Engineer: This site on a cytochrome C biogenesis protein from Burkholderiales mixes exposed methionine and leucine with charged and polar side chains, across helices and loops. How does a nanobody cover the greasy parts while satisfying the polar ones?

The target sequence is: MTTTVDSAGDADRLAALMVERCLAACVQVQQITAHYRWQAALHRDVEWRLTCKTAMDRVDALLAALAEEHPYDLPQLLVQTARAELRYAQWVNEQTRPPAQSLAGTRASKAASGSSGRPNR

The starting nanobody, numbered sequentially like the target, is: EVQLVESGGGLVQAGGSLRLSCAASGFTGSIDQAYWYRQAPGKEREWVAAIDDDGDTVYADSVKGRFTISRDNSKNTVYLQMNSLKPEDTAVYYCNVLFDDGDDLEDNYWGQGTQVTVSS

Analyst: All structures and outcomes here are computed, and none has been measured experimentally. At the start, the binder's D53 forms a salt bridge with target R83, and its Q33 hydrogen bonds to the backbone of target A84. Its CDR2 covers target L86 and Q90, while its CDR3 and framework reach target M56, D57, T81 and N93.

Engineer: Each step is compared with the parent sequence, the best design so far. What does D to G at position 104, in CDR3, do?

Analyst: Predicted affinity increases, and the mutation is kept. Neither residue holds a steady target contact, but binder E106 now rests against target T81, and binder N108 gains a hydrogen bond to it. Glycine may let the loop settle closer.

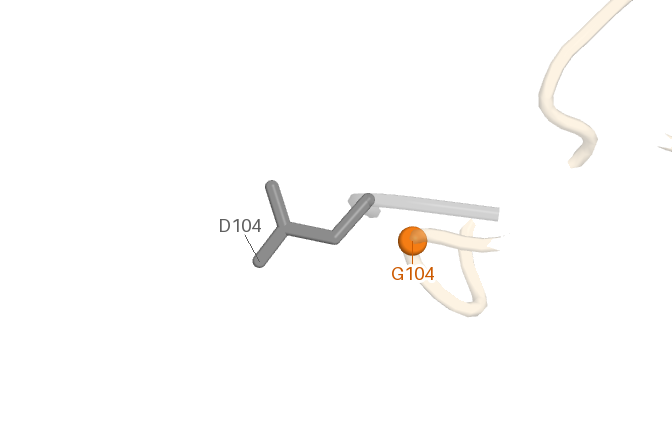
D to G at position 104, with the old side chain gray and the new orange; target residues, blue in these close-ups, are too distant to appear. Only one of the repeated predictions is pictured each time, with dashes for its possible hydrogen bonds; the text goes by what most predictions agree on, which may be fewer bonds.

Engineer: And A to F at position 50, in CDR2?

Analyst: This is predicted to destabilize the complex severely, so it is dropped. The alanine only grazes target L86, and the variant has no reliable docking arrangement. The ring may be hard to accommodate in this parent sequence.

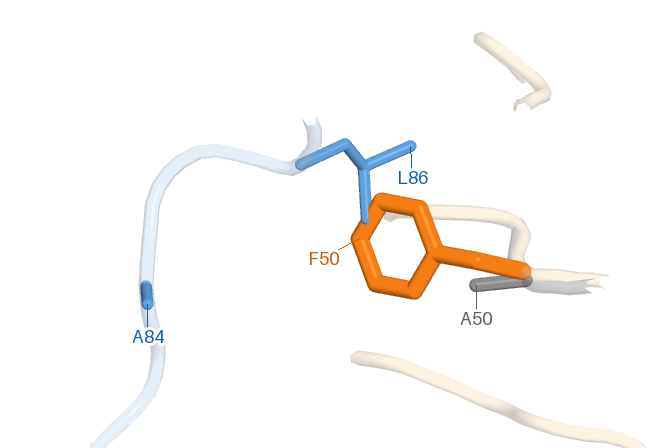
A to F at position 50, overlaid on the earlier pose, with target A84 and L86.

Engineer: What about L to I at position 98, in CDR3?

Analyst: Predicted affinity is essentially unchanged, and leucine stays. It lies against target M56, T81 and R83, whereas isoleucine keeps only T81, so that wider reach seems dispensable.

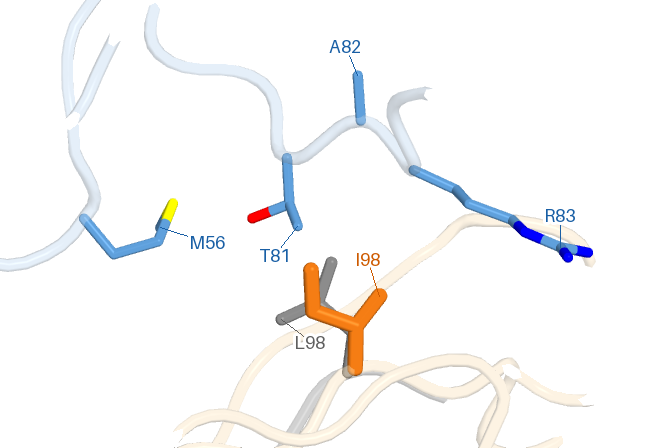
L to I at position 98, with target M56, T81, A82 and R83.

Engineer: How does N to F at position 96, in CDR3, fare?

Analyst: Predicted binding is weaker, and asparagine stays. The ring turns a glancing contact with target M56 into real packing, but binder L98 and E106 lose target T81, and binder N108 loses M56. Its bulk may displace the rest of the loop.

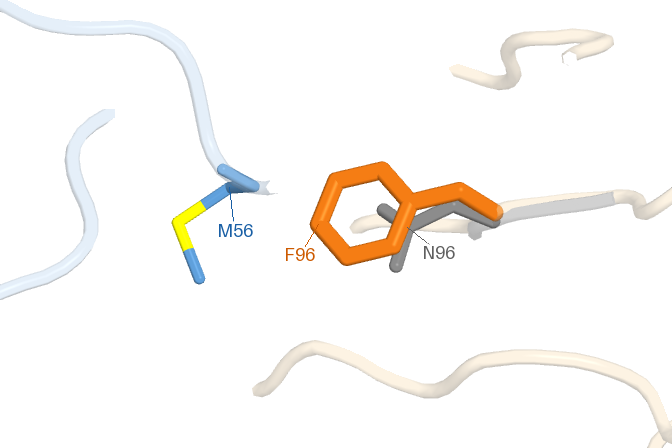
N to F at position 96 beside target M56, with the old binder overlaid on the new pose.

Engineer: And Y to D at position 59, in CDR2?

Analyst: The mutation is computed to be neutral and is not adopted. The tyrosine's backbone hydrogen bonds to target Q90, while aspartate only brushes that residue, suggesting the bond contributes little.

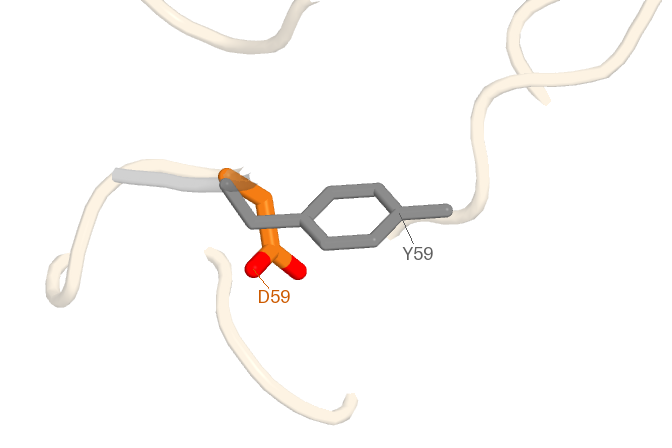
Y to D at position 59, with no target residue near enough to draw.

Engineer: Suppose we combine Q to F at position 33, in CDR1, with T to E at position 57, in CDR2?

Analyst: Predicted affinity falls sharply, and both are discarded. The glutamine lies along target R83 and bonds to the A84 backbone, while the threonine skims target L86. No dependable pose remains. Phenylalanine cannot make that side-chain hydrogen bond, but this step does not separate the two mutations.

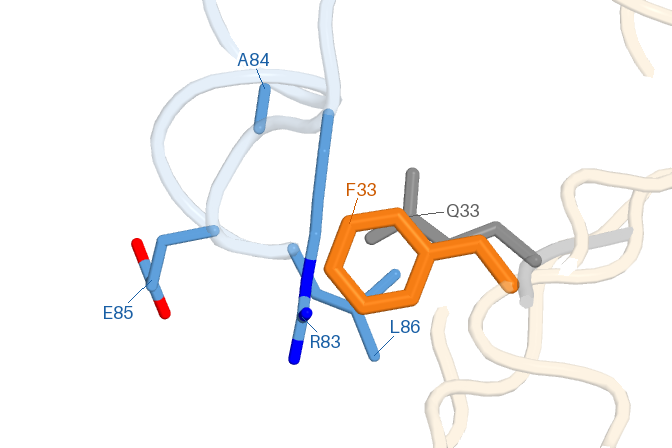
Q to F at position 33, with target R83, A84, E85 and L86.

Engineer: What happens with E to F at position 106, in CDR3?

Analyst: Predicted binding stays about level, so glutamate remains. The side chain trades target T81 for R83, and binder L98 and N108 also lose hold of T81. The new packing may just offset those losses.

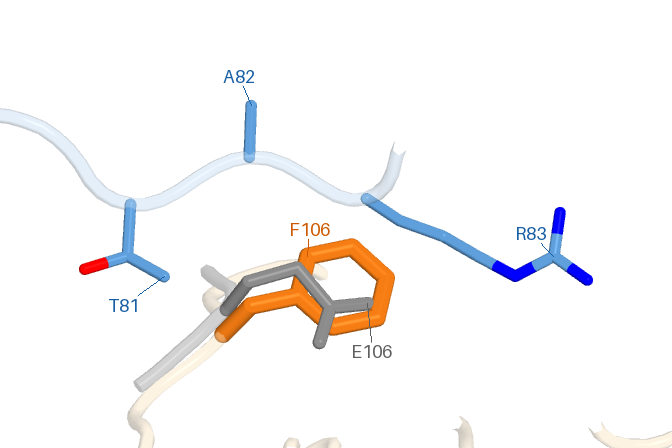
E to F at position 106, with target T81, A82 and R83.

Engineer: And Q to W at position 33?

Analyst: It is computed to be highly unfavorable and is rejected. The glutamine's contacts with target R83 and A84 give way to an uncertain pose. Both aromatic substitutions fit the inference that this spot needs a slim, polar side chain.

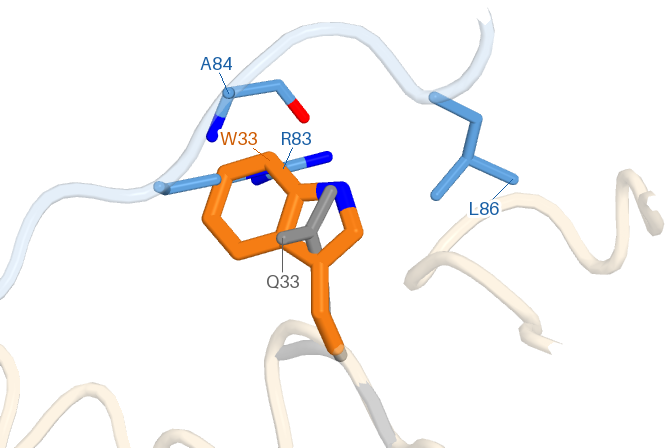
Q to W at position 33, overlaid on the earlier pose, with target R83, A84 and L86.

Engineer: What about T to R at position 57 together with L to V at position 98?

Analyst: The pair is predicted to stabilize the complex, and both enter the parent sequence. Arginine skims target L86 just as threonine does. Valine keeps target T81 but gives up M56 and R83. These contacts do not explain the gain, and neither mutation can be credited alone.

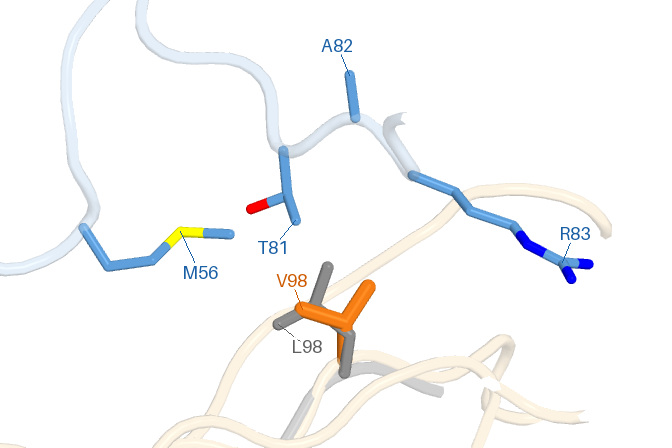
L to V at position 98, with target M56, T81, A82 and R83.

Engineer: On this parent sequence, what does A to F at position 50 do?

Analyst: Predicted affinity is higher, and phenylalanine is carried forward. Where alanine hardly reaches target L86, the ring sits against L86 and A89, a suitably nonpolar patch. Binder Y35 shifts from target A89 to M56, while binder Q33 and D56 gain packing on target A84 and L86, respectively. The only differences from the earlier attempt are binder R57 and V98, so one or both presumably help accommodate the ring.

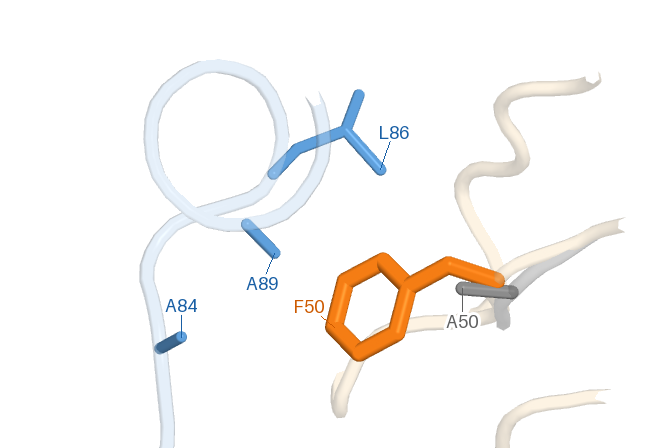
A to F at position 50, with target A84, L86 and A89 and the old binder overlaid on the new pose.

Engineer: How about E to Y at position 106?

Analyst: There is little change in predicted affinity, and glutamate stays. Both side chains span target T81 and R83, although binder D52 loses target L86 in the variant. A negative charge seems unnecessary at 106.

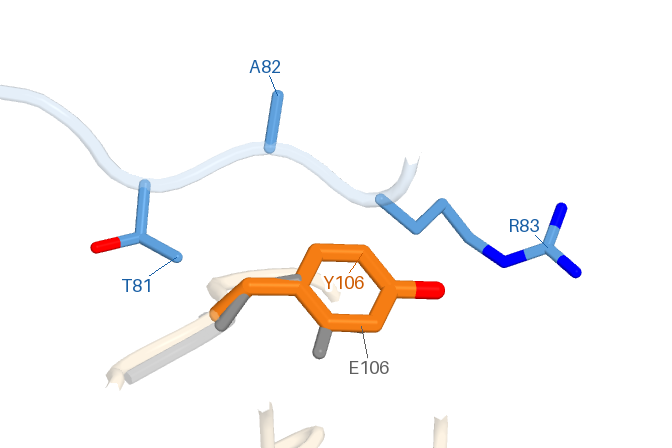
E to Y at position 106, with target T81, A82 and R83.

Engineer: And D to Y at position 52, in CDR2?

Analyst: Predicted binding is much weaker, so aspartate remains. It nestles against target L86, whereas tyrosine leaves no credible pose. There may be too little room for a ring.

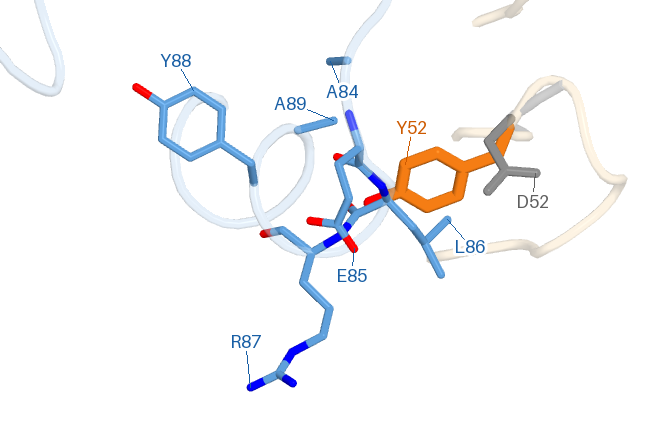
D to Y at position 52, overlaid on the earlier pose, with target residues A84 through A89.

Engineer: What if D to V at position 101, in CDR3, accompanies E to Y at position 106?

Analyst: Together they are predicted to destabilize the complex greatly, and neither is kept. In the parent sequence, binder D101 has no lasting target contact and E106 covers target T81 and R83. The variant cannot be placed with confidence.

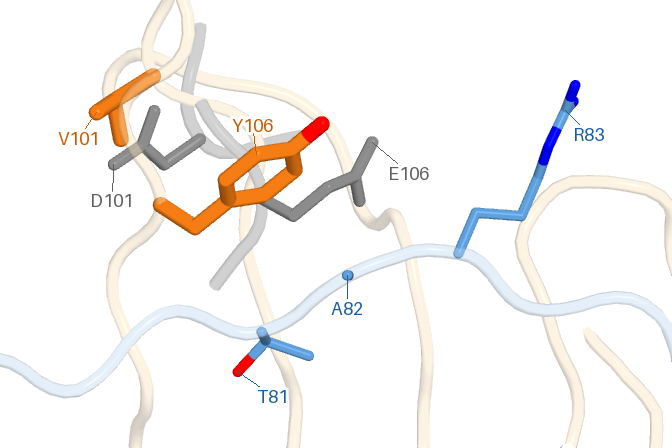
E to Y at position 106 and D to V at position 101, with target T81, A82 and R83.

Engineer: And D to V at position 101 alone?

Analyst: Predicted affinity holds roughly steady, and the parent sequence stands. Valine also stays clear of the target, though binder Y37 gains packing on target N93. Each mutation of the previous pair is thus tolerated alone, and the contacts do not explain their joint penalty.

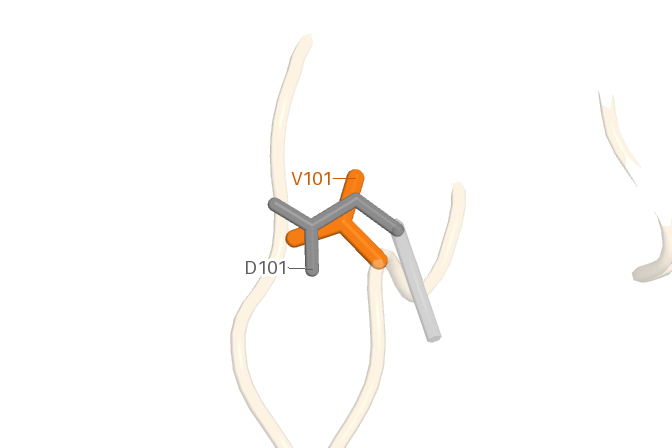
D to V at position 101, with no target residue near enough to draw.

Engineer: What does E to S at position 106 give?

Analyst: Predicted affinity decreases steeply, and serine is rejected. It loses the glutamate's contacts with target T81 and R83, and the binder docks differently. Since phenylalanine and tyrosine are tolerated, reach probably matters more than charge.

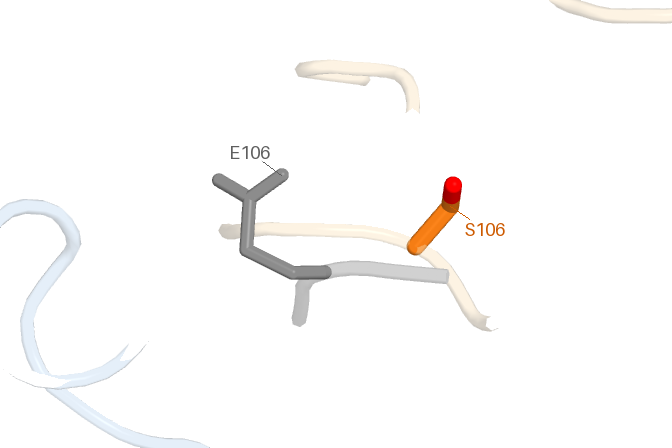
E to S at position 106, with the old binder overlaid on the new pose and no target residue near enough to draw.

Engineer: Consider Y to R at position 35, in CDR1, with N to G at position 96.

Analyst: The combination is computed to be strongly unfavorable and is dropped. The tyrosine lies against target M56 and N93, and the asparagine now also meets M56. The variant has no trustworthy pose. Uncovering the methionine could be responsible, but the individual effects are unresolved.

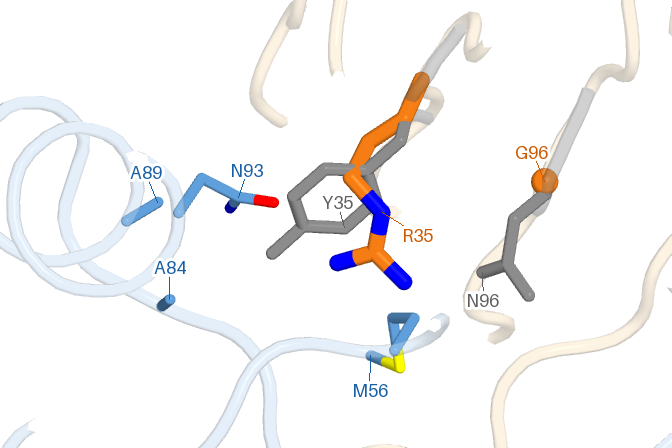
Y to R at position 35 and N to G at position 96, overlaid on the earlier pose, with target M56, A84, A89 and N93.

Engineer: And F to I at position 99, in CDR3?

Analyst: Predicted affinity is far lower, so phenylalanine stays. Neither residue steadily touches the target, and binder D52 loses target L86. That loss also occurs harmlessly with tyrosine at 106, so it is an insufficient explanation. The ring may support the loop's shape.

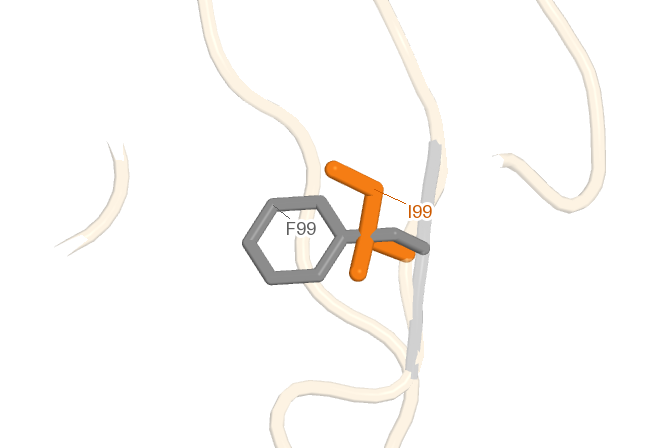
F to I at position 99, with no target residue near enough to draw.

Engineer: Which design comes out best overall?

Analyst: The one carrying F50, R57, V98 and G104. Its interface is confidently modelled, and its predicted binding is far stronger than at the start.

Its sequence is: EVQLVESGGGLVQAGGSLRLSCAASGFTGSIDQAYWYRQAPGKEREWVAFIDDDGDRVYADSVKGRFTISRDNSKNTVYLQMNSLKPEDTAVYYCNVVFDDGDGLEDNYWGQGTQVTVSS

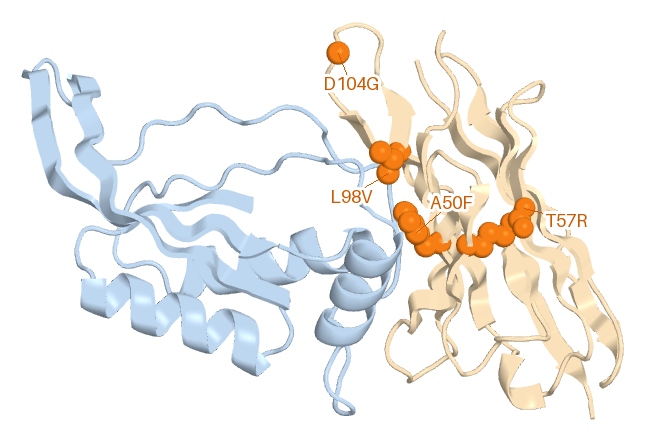
The final complex, with the target pale blue, the binder pale orange and side chains that differ from the start as orange spheres.

Engineer: So what does this target want from a binder?

Analyst: The predictions favor a slim, polar Q33 at target R83 and A84, and a compact D52 beside target L86. They favor aromatic F50 against target L86 and A89, though only in the background carrying R57 and V98. In CDR3, they favor glycine at 104 and a side chain at 106 long enough to reach target T81 or R83.

The modelled interface also rests on binder D53 pairing with target R83, N108 and Y37 hydrogen bonding to target T81 and N93, respectively, and Y35, W47 and W110 covering the helices. Their individual contributions are untested.

The predictions argue against rings at binder positions 33, 52 and 96, serine at 106, isoleucine at 99, and R35 paired with G96. They also warn against assuming that mutations tolerated separately, like V101 and Y106, can be combined.